How does a small protein hold on to a surface that is oily in the middle and charged around the edge? The target, an anti-sigma factor antagonist from Pseudomonadota, presents leucines, methionine and valine bordered by serines, arginines and lysines. Covering the nonpolar groups can pay, but polar groups that lose their water need new partners.

Target sequence: MRVAKEVRDDRTVLSIQEDRIDAHNSGELKDVVLKTLEGGAQNVVIDLARVQFIDSSGLGALLSGYKNASLRSSGFALAGLQPRVRSMFELTRLHRVFDIYPSLQLALSA

Starting binder, a 63-residue minibinder: PKSIRERAREFFRALYDVVGFSDEDFDEIWKEAEKAIEEGNEETLKILLSLFRDNPVFLYADQ

Folding the sequences together gives this model.
Amino acid sequence: MRVAKEVRDDRTVLSIQEDRIDAHNSGELKDVVLKTLEGGAQNVVIDLARVQFIDSSGLGALLSGYKNASLRSSGFALAGLQPRVRSMFELTRLHRVFDIYPSLQLALSA
Amino acid sequence: PKSIRERAREFFRALYDVVGFSDEDFDEIWKEAEKAIEEGNEETLKILLSLFRDNPVFLYADQ
Repeated sequence: MRVAKEVRDDRTVLSIQEDRIDAHNSGELKDVVLKTLEGGAQNVVIDLARVQFIDSSGLGALLSGYKNASLRSSGFALAGLQPRVRSMFELTRLHRVFDIYPSLQLALSA
Repeated sequence: PKSIRERAREFFRALYDVVGFSDEDFDEIWKEAEKAIEEGNEETLKILLSLFRDNPVFLYADQ
């Protein structure tokens, strides 16, 4: 899985460079997020601006990241959901669970 | 075979159990989702079908 990592102050940005998060790569996403949190990241921002599709496996990986961050009292936010992905989060009511920003820039301004 | 509504409820129930929502919270949120599904369009159905294809989300959340 292609992921660009950037540390800005107390935030660690993981920018997903894939078009899809599905069963093929969701385990890698889960591992990258877990290792980032284990490394001491206080706030993780997942930039999904390039991601066009997420299935149930991809949702599970993001939920695992949220759960692991919560256990560590670390922040966990998503940014840049494309319309189809955003609709999926709204339908599943996961937009009430995750901190979601319209863009990475807005997530970093908070 | 199960309807899309029945499959969606089972998926949401499993999802909410993983997240740790209470039964009361689930009932409130599901009523809103159920209404959206019953009023739904082709886009809503496509999203639901993509969620049900292979594996439930809880297989990854438990690891």

All structures and outcomes here are computed, not measured, with each effect inferred by comparing predicted interfaces. Every substitution is made in the binder, and each variant is judged against the parent, the best design so far.

Q: My colleague expects L48F to bind more poorly than the parent. Do you agree?

A: No, predicted binding is comparable, and the parent stays. Leucine and phenylalanine on helix 3 both rest against target L91. The pose shifts, with binder L15 trading target L94 for L59, and gains and losses apparently cancel.

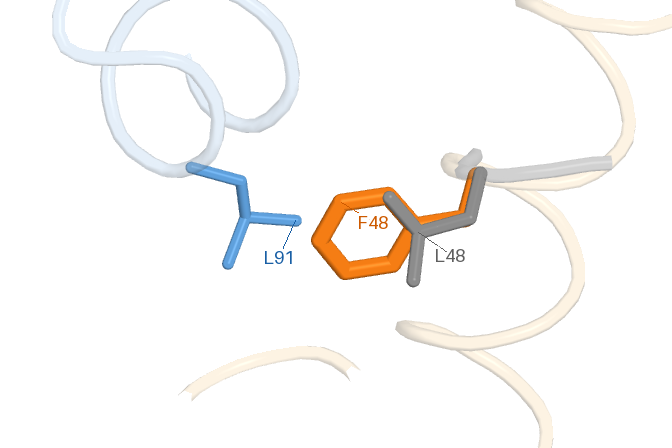
L48F beside target L91, with the old side chain gray, the new one orange and target residues blue. Each close-up shows one of several predicted models, with close polar atoms joined by dashes; some don't hold up in repeat predictions, and the text doesn't count them.

Q: What's E32W likely to do to binding?

A: Greatly diminish it, the model predicts. On helix 2, E32 forms salt bridges with target R93 and R96. Tryptophan cannot supply that negative charge, which may be why no reliable pose emerges.

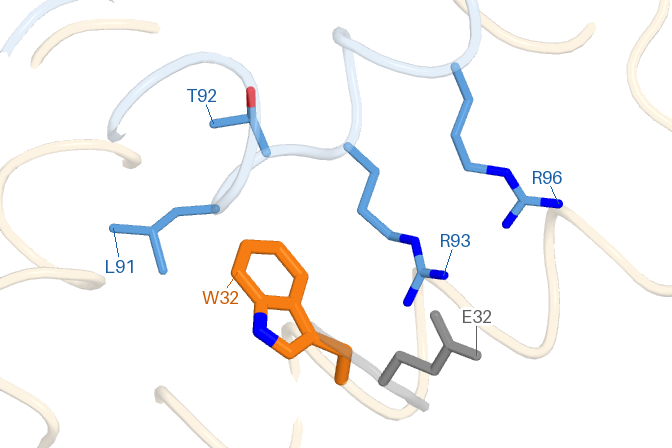
E32W with target L91, T92, R93 and R96.

Q: So if I introduce S50F and Y60I, does binding go down?

A: Yes, predicted binding drops. Binder S50 on helix 3 touches target F53, and Y60 on helix 4 touches target S57. The variant's placement is uncertain, and neither substitution can be singled out.

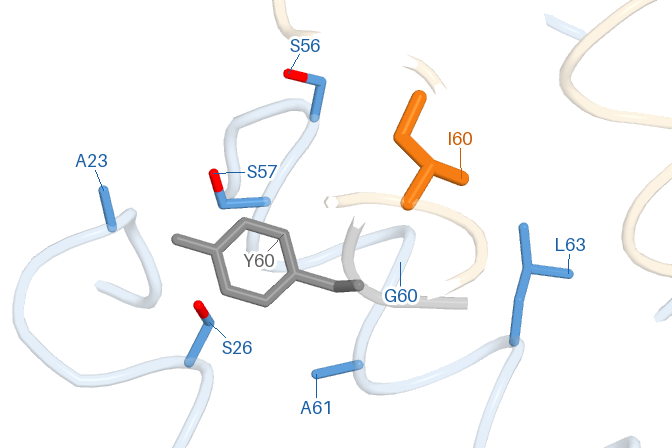
Y60I near target S56, S57 and G60.

Q: Can you determine whether binding rises after L15F and V19I?

A: It falls in the prediction. These helix 1 residues share target L63, with L15 also reaching L94 and V19 reaching V97. Larger side chains might crowd this patch, but there is no dependable pose to check.

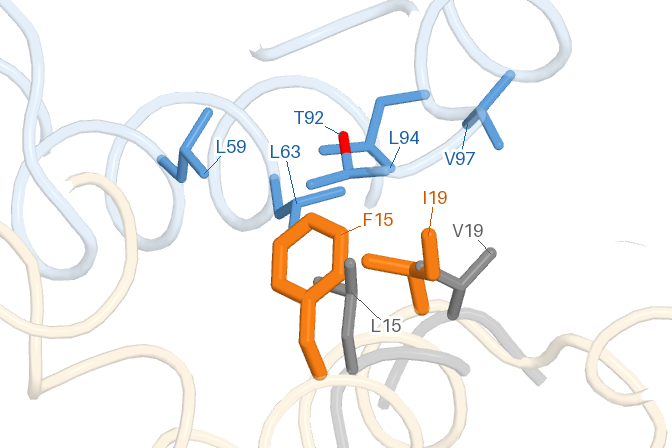
L15F and V19I laid onto the parent's pose, near target L63, L94 and V97.

Q: May I ask whether the L15K, L51F, Y60E variant binds less or more avidly?

A: Far less avidly, by computation, and without a trustworthy pose. Lysine puts charge where leucine covered target L63 and L94, a plausible cost. However, the residues facing target M88 (binder 51) and S57 (binder 60) change too.

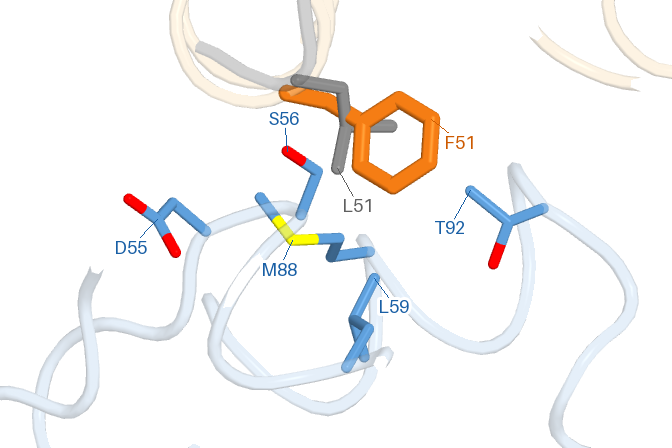
L51F with target D55, L59 and M88.

Q: Is my colleague right that A36E, V57G and A61L together weaken binding?

A: No, predicted binding is stronger, and this becomes the parent. On helix 2, A36 had no steady contact, whereas glutamate lies against target L91 and pairs with R93. On helix 4, G57 gives up target S56, and L61 loses alanine's faint contacts. The salt bridge is an attractive explanation, though the three changes are not separated here.

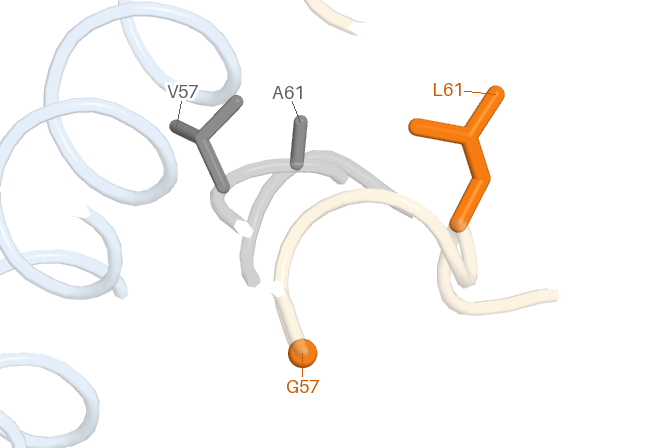
A61L and V57G, with the old binder laid onto the new pose and no target residue close enough to draw.

Q: What are F11M, L15I and L51V likely to do?

A: Diminish predicted binding. In the parent, F11 touches target S56, L15 covers L63, T92 and L94, and L51 meets M88. All three stay nonpolar, so shape may matter, although the model cannot place this variant convincingly.

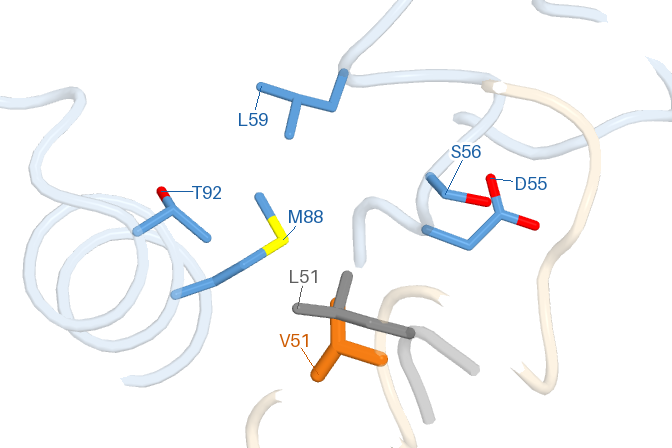
L51V with target D55, L59 and M88.

Q: If I introduce V19L, does binding go down?

A: No, it is predicted to go up, and L19 is carried forward. Valine touches target Y66 and V97, while the longer leucine also reaches L63, probably filling the patch better. Binder V18 gains a backbone hydrogen bond to target K67, and binder F58 meets L63.

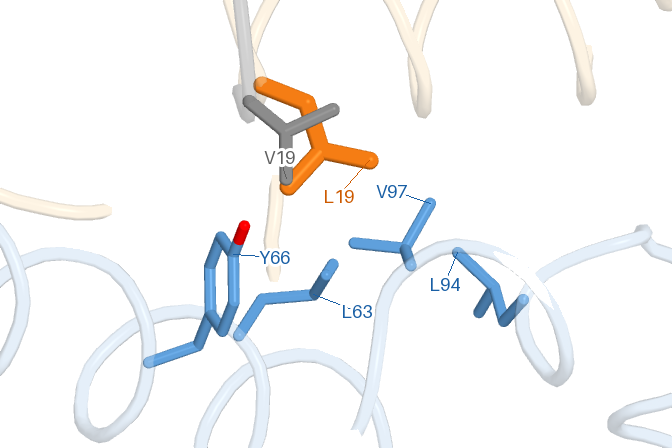
V19L among target L63, Y66, L94 and V97.

Q: Does binding rise after L51H?

A: No, modelled binding falls steeply. Histidine on helix 3 leaves target M88 and hydrogen-bonds to D55. The pose shifts, breaking hydrogen bonds from binder Y16 and V18. The new polar contact seems a poor trade for leucine's nonpolar fit.

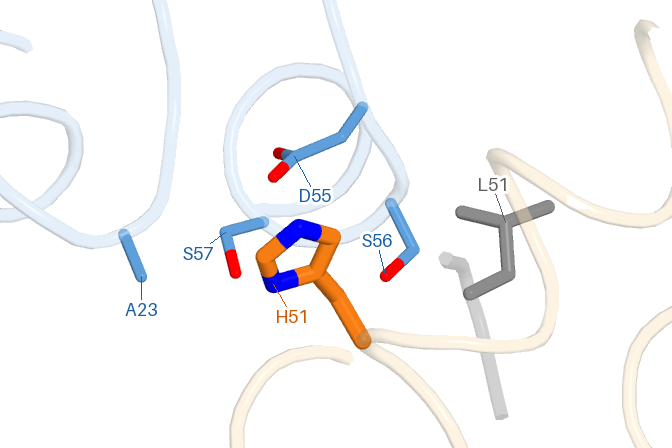
L51H near target D55, S56 and S57, with the old binder laid onto the new pose.

Q: Would you tell me whether E36F binds less or more avidly?

A: Much less avidly, as predicted. Phenylalanine still touches target L91 but cannot form the salt bridge with R93, and binder Y16 loses its hydrogen bond to that arginine's backbone. This suggests that glutamate's charge matters here.

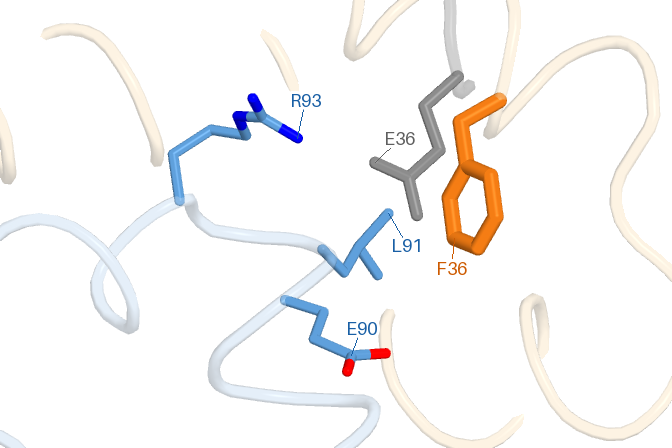
E36F beside target E90, L91 and R93.

Q: My colleague thinks R9Y with F58V binds more poorly. Is that so?

A: No, the pair is predicted to bind more strongly and joins the parent. Position 9 on helix 1 has no steady contact before or after. On helix 4, V58 gives up target L63 and only grazes S56 and G60, while binder F12 loses target L91. The contacts do not explain the gain.

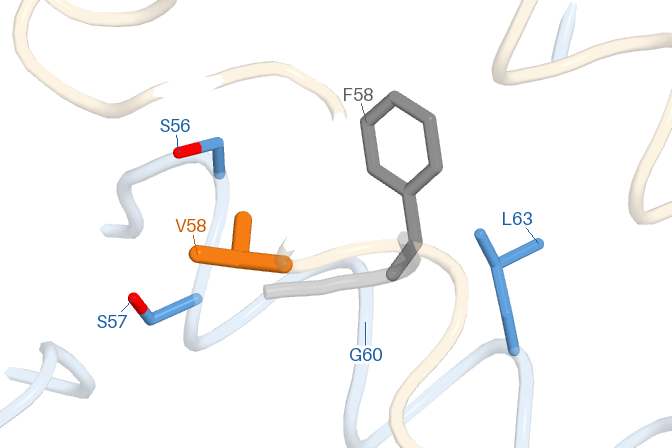
F58V near target S56, S57, G60 and L63.

Q: What's I47L likely to do?

A: Sharply diminish computed binding. Isoleucine on helix 3 fits against target S87, M88 and L91, whereas leucine misses M88. The two are isomers, so the position of the branch probably decides the fit.

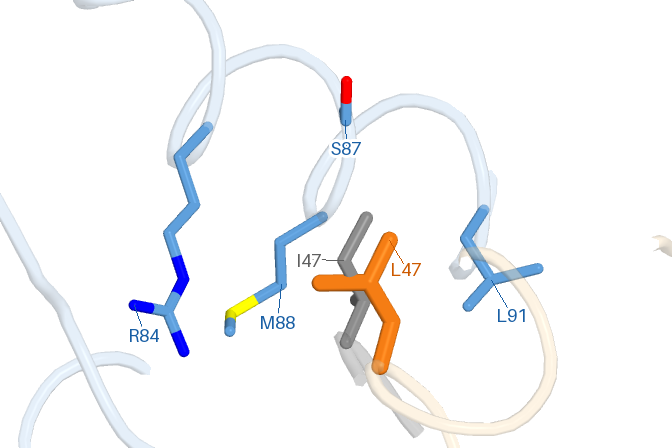
I47L with target R84, S87, M88 and L91.

Q: So does E43M make binding go down?

A: No, predicted binding holds steady, and the parent is unchanged. Glutamate on helix 3 just brushes target S87, while methionine leans on R84. Binder D62 also gains a salt bridge with target K30, yet these extra contacts bring no clear benefit.

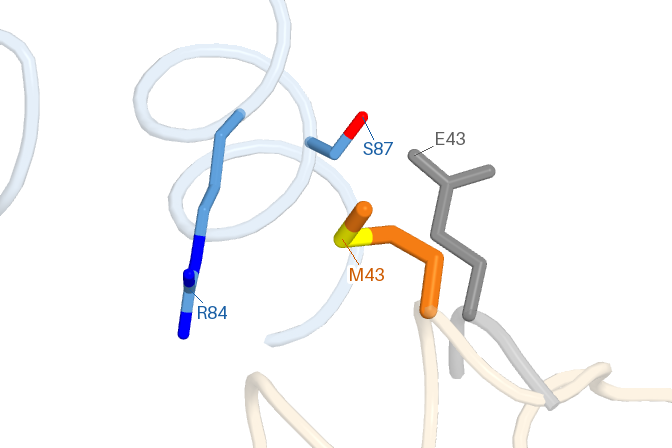
E43M beside target R84 and S87.

Q: Can you work out whether binding rises after F12Y and I47L?

A: It falls sharply in the model. On helix 1, tyrosine keeps phenylalanine's contact with target T92 and adds a hydrogen bond to the L91 backbone. Binder L47 again misses M88. Since I47L alone is so costly, tyrosine need not be at fault, but it provides no rescue.

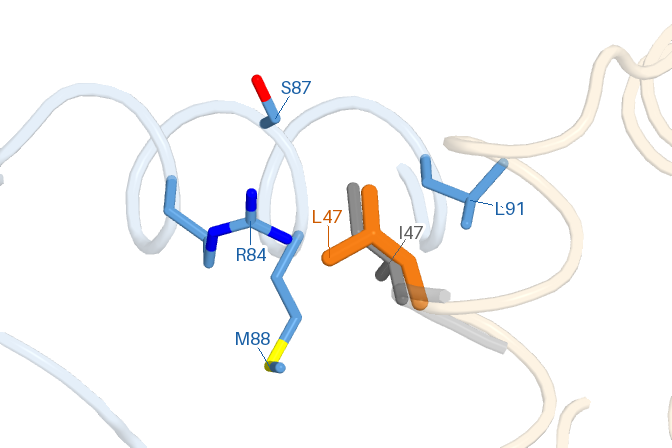
I47L in the double variant, with target S87, M88 and L91.

Q: May I ask whether I37R with L61S binds less or more avidly?

A: Far less avidly, the prediction says. Binder I37 on helix 2 only skims target L91, and L61 on helix 4 skims K30, so contacts explain little. The pose is unresolved, perhaps because polar replacements disturb the binder's own packing.

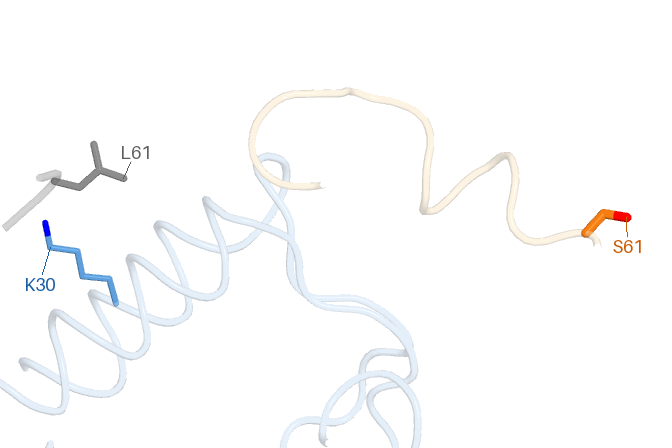
L61S laid onto the parent's pose, near target K30.

Q: A colleague expects Y16Q, E32W and S50V to weaken binding. What is your opinion?

A: The model agrees, predicting a large loss and no credible pose. Binder Y16 hydrogen-bonds to the target T92 backbone, E32 pairs with R93 and R96, and S50 touches F53. E32W was damaging alone and may suffice here.

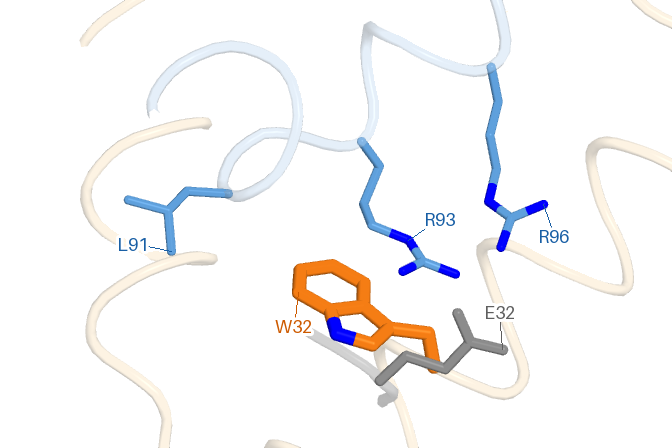
E32W in the triple variant, with target L91, R93 and R96.

Q: What are F12V, Y16K and L51E likely to do?

A: Greatly diminish predicted binding. Binder V12 and K16 both lose hold of target T92, and E51 leaves M88 to sit by the like-charged D55. The pose shifts, pulling binder L15 off target L63 and L94. Lost packing and repulsion could both contribute.

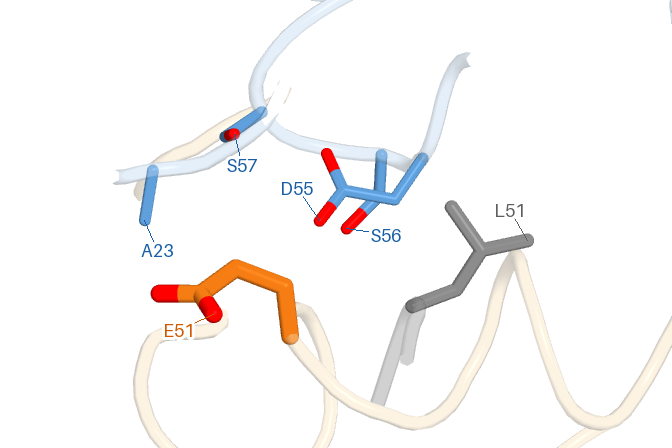
L51E near target D55, S56 and S57, with the old binder laid onto the new pose.

Q: If I introduce E42P and D62Y, does binding go down?

A: No, predicted binding goes up, and both are kept. Position 42 on helix 3 makes no steady contact either way. Nor did D62 in the terminal loop, but tyrosine lies across target S26, G27, K30, G60 and A61. It hydrogen-bonds to S26 and the G27 backbone, while its own backbone bonds to S64. Those small residues plausibly leave room for a ring, though proline may also help.

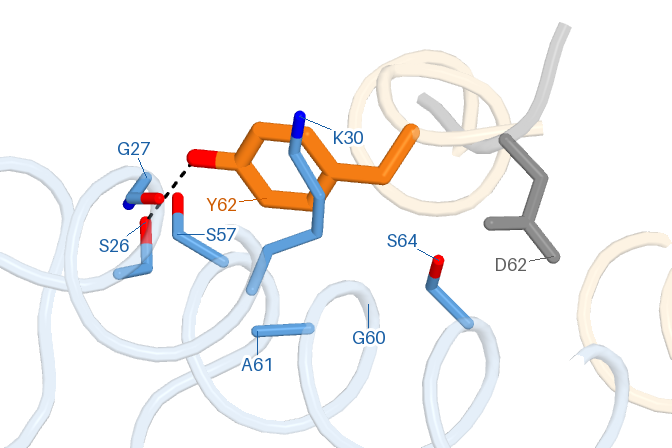
D62Y among target S26, G27, K30, G60, A61 and S64.

This last variant is the best overall, with a confidently modelled interface and far better predicted binding than the start. It carries R9Y, V19L, A36E, E42P, V57G, F58V, A61L and D62Y.

Final binder: PKSIRERAYEFFRALYDVLGFSDEDFDEIWKEAEKEIEEGNPETLKILLSLFRDNPGVLYLYQ

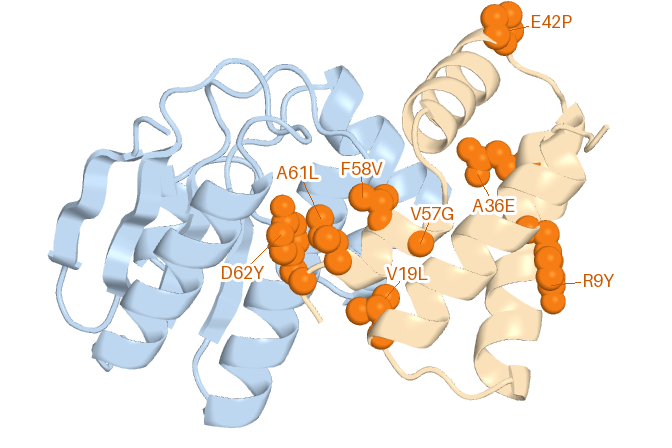
The final complex, with the target pale blue, the binder pale orange and side chains that differ from the start as orange spheres.

The predictions favor closely fitted aliphatic side chains at the center: binder L15 and L19 over target L63 and its neighbors, and binder I47 and L51 against target M88. At the edge they favor glutamates at binder 32 and 36 facing target R93, with E32 also reaching R96. The best design also has binder Y16 bonded to the target's T92 and R93 backbone and Y62 beside target G27 and G60, though neither is tested alone.

They disfavor aromatic replacements for the two glutamates, leucine at 47, and histidine or probably other polar residues at 51. Extra bulk at binder 43 or 48 offers no clear predicted advantage.